Biochemist: The target is a DUF3221 domain-containing protein from Pontibacillus yanchengensis.

Target sequence: MKKLIPFILVAFVLGSCGQSSNQQEGIVALKKDDVNNLTEILLIPNTSEDEISNKNAEELEDMAKEEDGAYYHFPREEYKSLKIGNKIIVNWDGSQSSSDPPLRTAEKIKVVSN

Starting nanobody, numbered sequentially: QVQLVESGGGLVQAGGSLRLSCAASGIIFSIVENGWYRQAPGKERELVAGILVISGRTYYADSVKGRFTISRDNAKNTVYLQMNSLKPEDTAVYYCAAVAYLGRLVLYWGQGTQVTVSS

Co-folded model of the target and the binder:
């Protein structure tokens, strides 16, 4: 397979890492499992479970755009207990898609305990 | 590996429509995101539209919102771009993109298809 060396790819795949470290804290706002052994979540920083509880997916995505949130993928079997409303800390590998919110791969997830 | 083949480009008059298709082959079950990008002569390649495969959420560049629609047929492993109300400034080579999860995100590109909108 011949791979094009896209000028734009480097900018989009690596993202704007100047925004933050490869760690993000937030509330799990959406969660969906895929038959291909992945879970996808939407993480929204700077919010609470109460603020997300009455919003539809489009509204939650808009909140994530405003708060610099992201979608995260990870193997389905690794974090089965995650639920919408959990506050978590995600470490990710620094690469992301050009979507908004971006798509990232979670390397480690920690549920924040009170 | 993922291979992407675009089709559906061509010459169309302003105000017209085209539907682009992008068929994927290879390790296609790893694809987590599809996108369409475009590059006009002398300009940088820019995002046009994308779709997250698992959630089905779509996103668009401001310049095409309301005119273009991205969609995906999971059974055919094909992503589409319906382009309506075309303008001369939409003239570009359109590239299909796929983001695959292979333990990390890997980006694949098609070879591109020309869209030319005449005034």
């Amino acid at each position: 397979m011949k791979k094009l060396i896209p000028f734009i790819l480097v900018a989009f795949v690596l993202g704007s890492c100047g925004q933050s470290s490869n760690q993000q804290e937030g509330i799990v706002a959406l969660k969906k499992d895929d038959v291909n052994n992945l879970t996808e979540i939407l993480l929204i920083p700077n919010t609470s479970e109460d603020e997300i509880s009455n919003k539809n997916a489009e509204e939650l995505e808009d909140m994530a755009k405003e708060e610099d949130g992201a979608y995260y993928h990870f193997p389905r079997e690794e974090y089965k207990s995650l639920k919408i409303g959990n506050k978590i800390i995600v470490n990710w590998d620094g690469s992301q898609s050009s979507s908004d919110p971006p798509l990232r791969t979670a390397e480690k997830i920690k549920v924040v305990s009170n | 590996q993922v291979q992407l083949v675009e089709s559906g480009g061509g010459l169309v008059q302003a105000g017209g429509s085209l539907r682009l298709s992008c068929a994927a082959s290879g390790i296609i079950f790893s694809i987590v995101e599809n996108g369409w990008y475009r590059q006009a002569p002398g300009k940088e390649r820019e995002l046009v539209a994308g779709i997250l495969v698992i959630s089905g959420r779509t996103y668009y560049a401001d310049s095409v919102k309301g005119r273009f629609t991205i969609s995906r047929d999971n059974a055919k492993n094909t992503v589409y771009l319906q382009m309506n109300s075309l303008k001369p400034e939409d003239t570009a080579v359109y590239y299909c993109a796929a983001v695959a999860y292979l333990g990390r995100l890997v980006l694949y590109w098609g070879q591109g298809t020309q869209v030319t909108v005449s005034s």

Structural biologist: All structures and outcomes here are computer predictions of binding, not measurements.

Biochemist: The first trial swaps Y to F at position 59, in the nanobody's CDR2, where the tyrosine rests on the target's S99. What happens?

Structural biologist: It ranks better and becomes the baseline, the design to beat. The pose shifts, and F59 touches the target's Y71, S99, D100 and P101. Without its hydroxyl, the ring may settle more easily between tyrosine and proline.

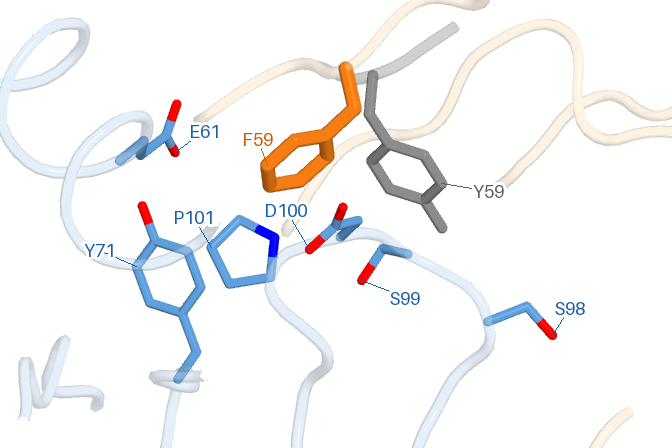
Y to F at position 59 near target Y71 and S99 to P101, with the old side chain gray, the new orange and target residues blue. The close-ups each come from a single predicted structure, whose polar contacts are dashed; a bond that most other predictions lack is treated as absent in the text.

Biochemist: What about V to E at position 32, in CDR1? The valine touches the target's L103.

Structural biologist: That falls far behind in the prediction, with no reliable pose. A charge is probably costly against a greasy leucine.

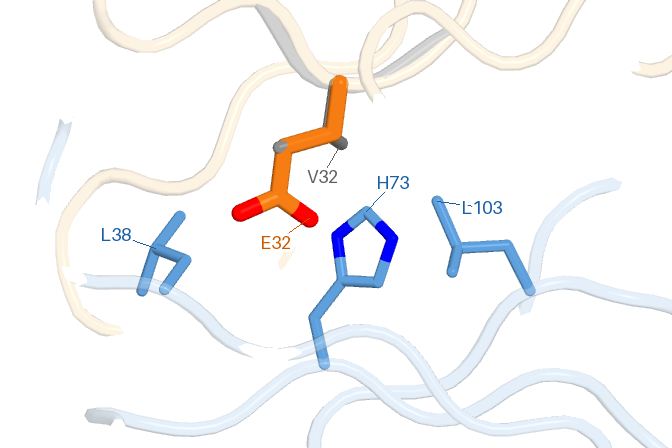
V to E at position 32, near target L38, H73 and L103.

Biochemist: Now that swap comes with I to V at position 54, a CDR2 residue lying against target K32, D34, L38 and E40.

Structural biologist: The pair ranks far worse, and its placement is uncertain. The glutamate alone does as much, so we learn little about V54.

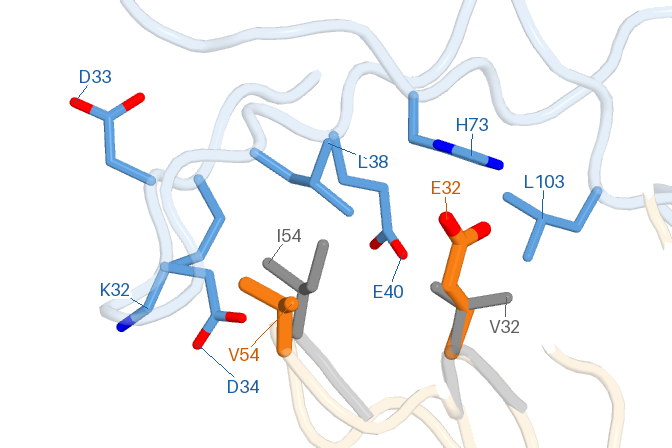
I to V at position 54 and V to E at position 32, overlaid on the earlier pose, near target K32, D34, E40 and L103.

Biochemist: Next are L to M at position 52 and R to G at position 104. CDR2's L52 contacts target E40, Y71 and L103, while CDR3's R104 grazes target D93.

Structural biologist: They are predicted to destabilize the complex greatly, leaving no convincing pose. Methionine may fit less snugly, or glycine may loosen CDR3; the effects can't be separated.

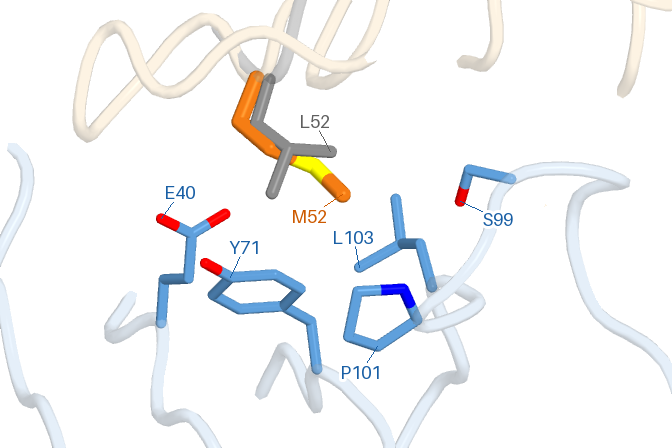
L to M at position 52, near target E40, Y71 and L103.

Biochemist: And I to V at position 54 with L to T at position 107? I54 has those same four partners, and CDR3's L107 has no consistent ones.

Structural biologist: This comes out ahead, and both swaps are kept. V54 retains all four partners, and T107 gains none. Elsewhere, binder L105 gains a backbone hydrogen bond to target S95 and touches target R104. CDR3 may sit better, though neither swap can claim the credit.

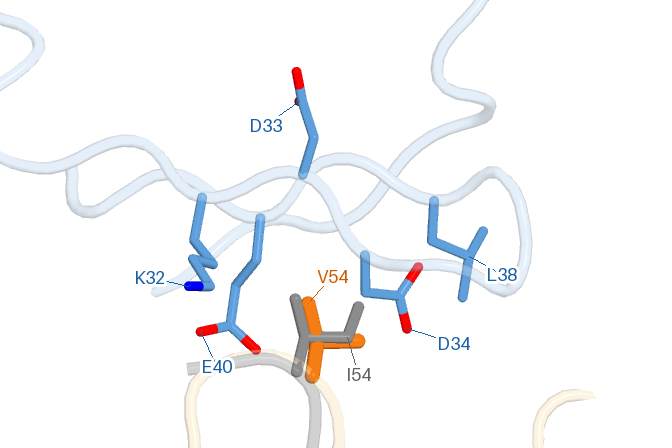
I to V at position 54, near target K32, D34, L38 and E40.

Biochemist: Suppose we take V to Y at position 54 and F to H at position 59. V54 meets target K32, D34, L38 and E40; F59 meets target Y71, S99 and P101.

Structural biologist: The design ranks much worse. Y54 keeps only target D34 and hydrogen-bonds to N36, while H59 keeps only S99. Binder L52 and S55 both lose target E40, so the bulky tyrosine may be displacing CDR2.

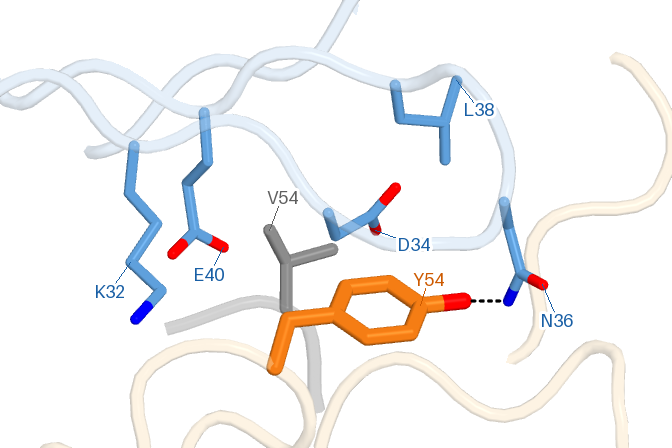
V to Y at position 54, near target K32, D34, N36 and E40.

Biochemist: Then V to I at position 54, at that same patch, with Y to I at position 101, whose CDR3 ring lies on target H73 and T105?

Structural biologist: The prediction puts it far behind. I54 trades target K32 for H73, and I101 loses target T105. Since earlier baselines tolerate I54, I suspect the missing ring, but that isn't isolated.

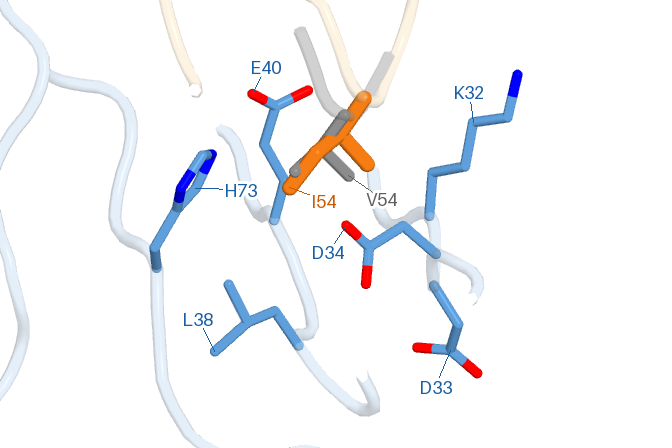
V to I at position 54, near target D34, L38, E40 and H73.

Biochemist: How about V to I at position 32 and F to Y at position 59? The valine touches target L103, the phenylalanine target Y71, S99 and P101.

Structural biologist: Far worse in the ranking, with no dependable pose. Restoring the hydroxyl undoes an earlier gain, and isoleucine may add a poor fit.

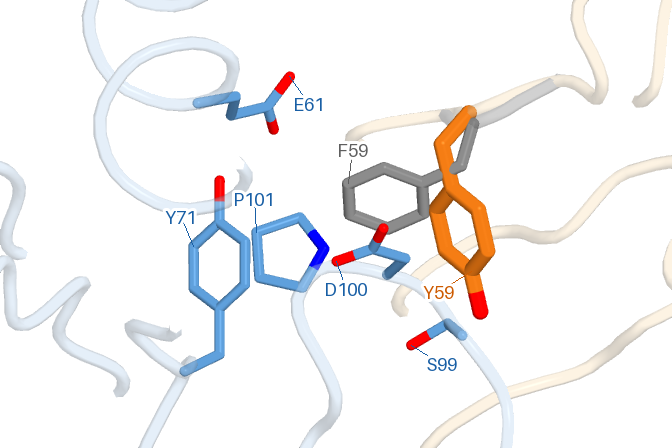
F to Y at position 59, overlaid on the earlier pose, near target Y71, S99 and P101.

Biochemist: V to E at position 32 returns, alone on the current baseline, where V32 still contacts target L103.

Structural biologist: Again it is predicted to destabilize the complex severely, and no clear pose emerges. That strengthens the case against an acid here.

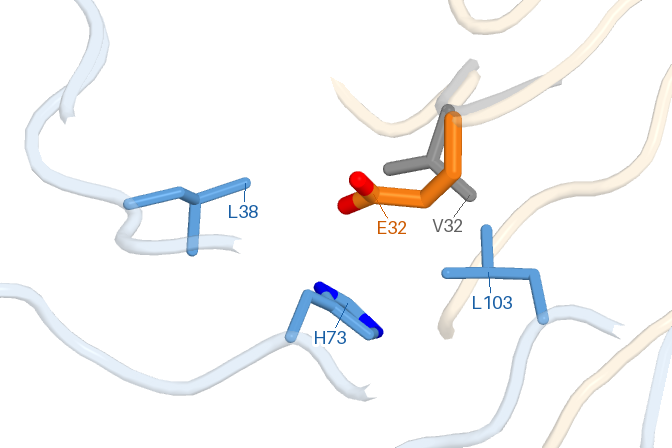
V to E at position 32, overlaid on the earlier pose, near target H73 and L103.

Biochemist: What does F to Q at position 59 do, replacing the ring against target Y71, S99 and P101?

Structural biologist: It drops far behind in the prediction, without a trustworthy pose. This baseline seems to depend on the ring's packing.

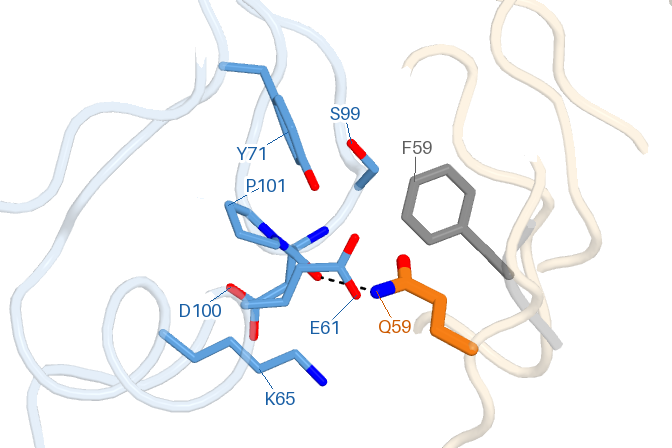
F to Q at position 59, near target Y71, S99, D100 and P101.

Biochemist: And F to K at position 59, replacing that same ring, plus G to L at position 103? That CDR3 glycine just brushes target D93.

Structural biologist: Together they rank far worse, and the pose is unresolved. Losing the ring could suffice, though leucine might also restrict the loop.

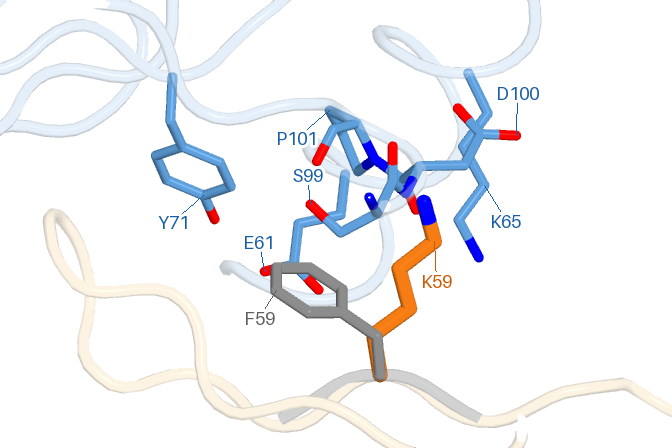
F to K at position 59, overlaid on the earlier pose, near target E61, K65 and Y71.

Biochemist: Now V to L at position 32 and S to L at position 55. V32 touches target L103; CDR2's S55 touches target K32 and hydrogen-bonds to E40.

Structural biologist: These are predicted to stabilize the complex, so both join the baseline. L32 reaches target H73 as well as L103. L55 lies against target K31, K32, E40 and Y71, and bonds to E40 through its own backbone. Binder F59 loses target P101, but the extra buried surface from the leucines plausibly outweighs that.

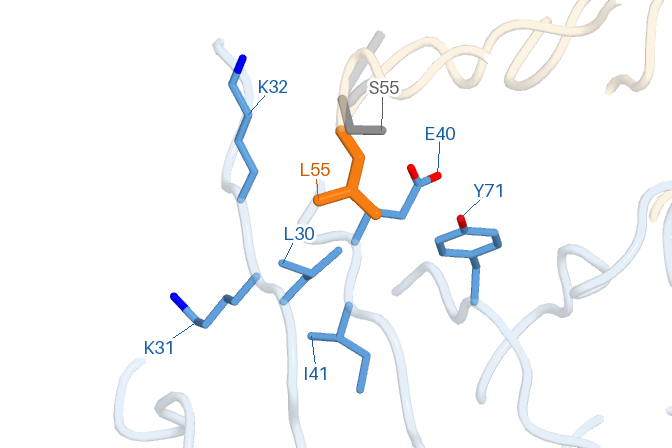
S to L at position 55, near target K31, K32, E40 and Y71.

Biochemist: What of R to N at position 57 with R to S at position 104? CDR2's R57 touches target A57 and forms a salt bridge with E61, both in a helix. Binder R104 rests on target S95.

Structural biologist: That ranks much worse. N57 hydrogen-bonds to target Y71 instead, and S104 only skims target D93. The lost salt bridge is a likely cost, although both arginines go at once.

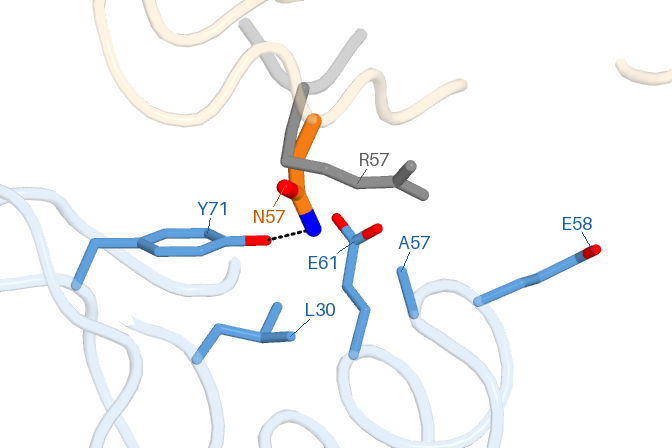
R to N at position 57, near target A57, E61 and Y71.

Biochemist: Next come L to Y at position 55 and V to P at position 99. L55 contacts target K31, K32, E40 and Y71; CDR3's V99 touches target S97.

Structural biologist: The variant lands far behind in the prediction, with no credible pose. Tyrosine may be too large, or proline may distort the base of CDR3.

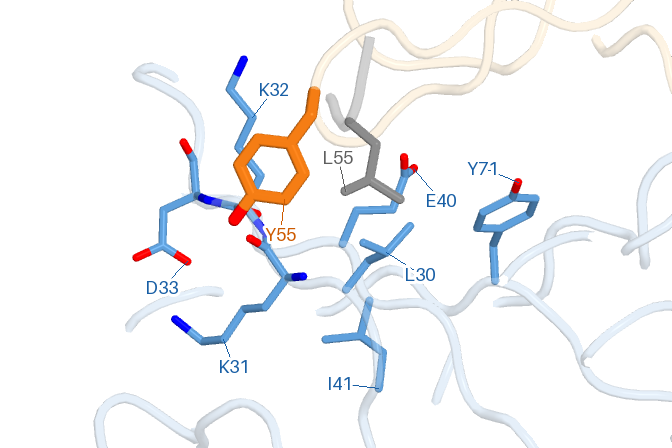
L to Y at position 55, overlaid on the earlier pose, near target K31, K32, E40 and Y71.

Biochemist: And L to H at position 32 with R to I at position 57? L32 touches target H73 and L103, and R57 contacts target A57 and E61.

Structural biologist: A large predicted destabilization follows. H32 retains only target H73, while I57 leaves the helix for target L30 and Y71. Nonpolar contact apparently doesn't replace the salt bridge, though histidine may share the blame.

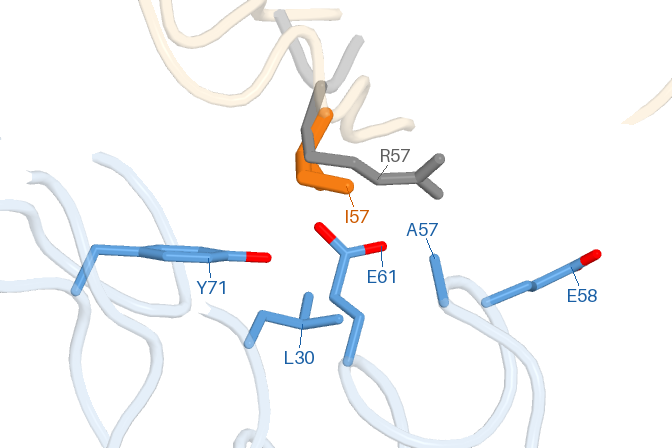
R to I at position 57, near target L30, A57, E61 and Y71.

Biochemist: Consider E to Y at position 33 with F to Q at position 59. CDR1's E33 hydrogen-bonds to target S97 and S99, and F59 now touches only S99.

Structural biologist: The pair ranks better and is carried forward. Y33 lies on target S99, and Q59 hydrogen-bonds to the backbone of target D100 and P101. The binder's framework Y37 gains a bond to target S98's backbone. Glutamine fares badly alone on an earlier baseline, so context matters: perhaps Y33 now supplies the packing, or the two leucines make the ring at 59 dispensable.

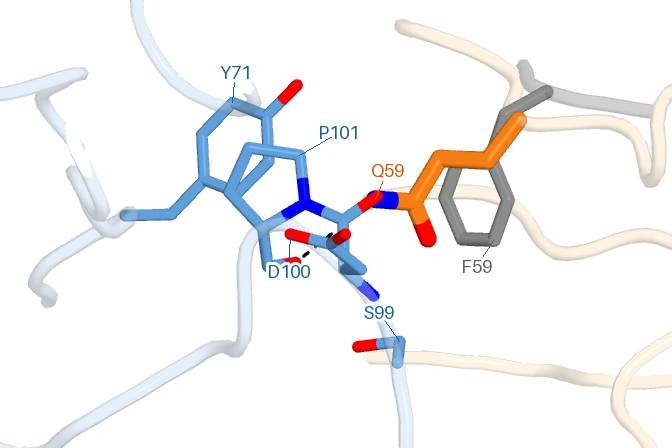
F to Q at position 59, near target S99, D100 and P101.

Biochemist: What about R to G at position 104 and L to K at position 105, in CDR3? R104 bonds to target D93's backbone and touches S95. L105 contacts target S95, Q96, L103 and R104, with a backbone bond to S95.

Structural biologist: The prediction places this far behind. G104 has no lasting contact, and K105 keeps just a hydrogen bond to target S95. Binder Y37 and Q59 lose their bonds to target S98 and D100, suggesting that this CDR3 pair helps hold the whole target loop.

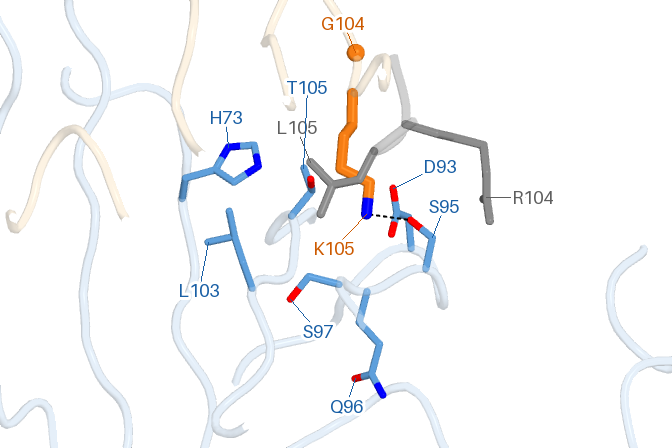
R to G at position 104 and L to K at position 105, near target D93, S95, Q96 and L103.

Biochemist: Then L to I at position 32 and L to S at position 55? L32 touches target H73; L55 covers target L30, K31, E40 and Y71.

Structural biologist: That ranks far worse. I32 still meets target H73, but S55 keeps only a hydrogen bond to E40. The pose shifts, and the bonds to target S98 and D100 disappear. Lost packing at 55 is a plausible cause, though not isolated.

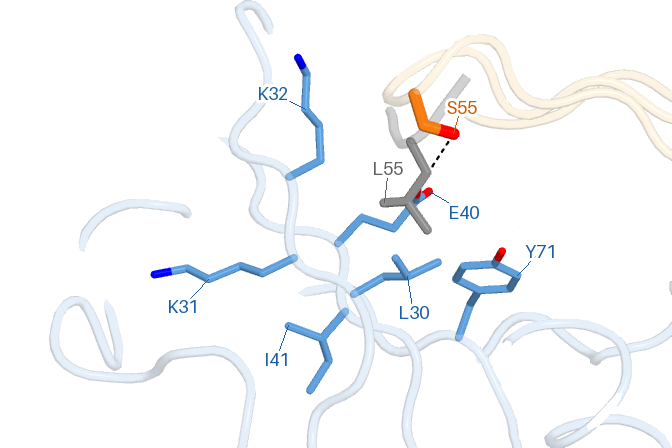
L to S at position 55, near target L30, K31, E40 and Y71.

Biochemist: Which design is best overall?

Structural biologist: The one carrying L32, Y33, V54, L55, Q59 and T107. It ranks far better than the start, with a confidently predicted interface.

Final sequence: QVQLVESGGGLVQAGGSLRLSCAASGIIFSILYNGWYRQAPGKERELVAGILVVLGRTQYADSVKGRFTISRDNAKNTVYLQMNSLKPEDTAVYYCAAVAYLGRLVTYWGQGTQVTVSS

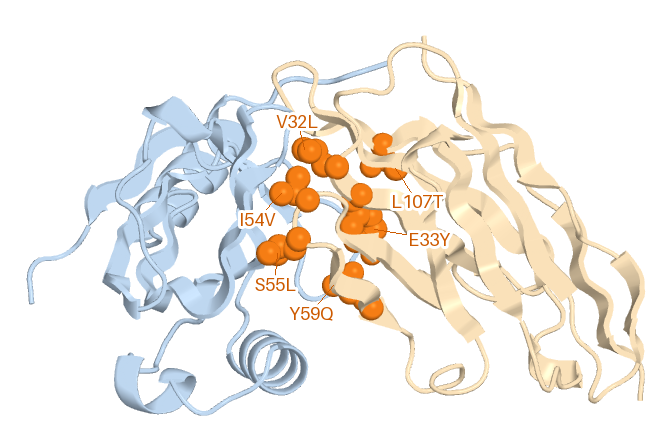
The whole final complex, with the target pale blue, the binder pale orange and side chains changed from the start as orange spheres.

Biochemist: So what does this target want from a binder?

Structural biologist: Against its strands, the predictions favor nonpolar side chains of moderate size: binder L32 on target H73, L52 on Y71 and L103, and V54 and L55 around E40. They also favor binder Y101 on target H73 and T105, and an arginine at 57 paired with target E61.

Along the target's loop from D93 to P101, they favor packing from binder Y33 and L105, with hydrogen bonds to the target backbone from Y37, Q59 and R104. Position 59 depends on context: phenylalanine is preferred earlier, and glutamine comes out ahead only alongside Y33 and the new leucines.

The clearest thing to avoid is glutamate at 32. On weaker evidence from paired swaps, the predictions also disfavor tyrosine at 54 or 55, and giving up binder R57, Y101, R104 or L105.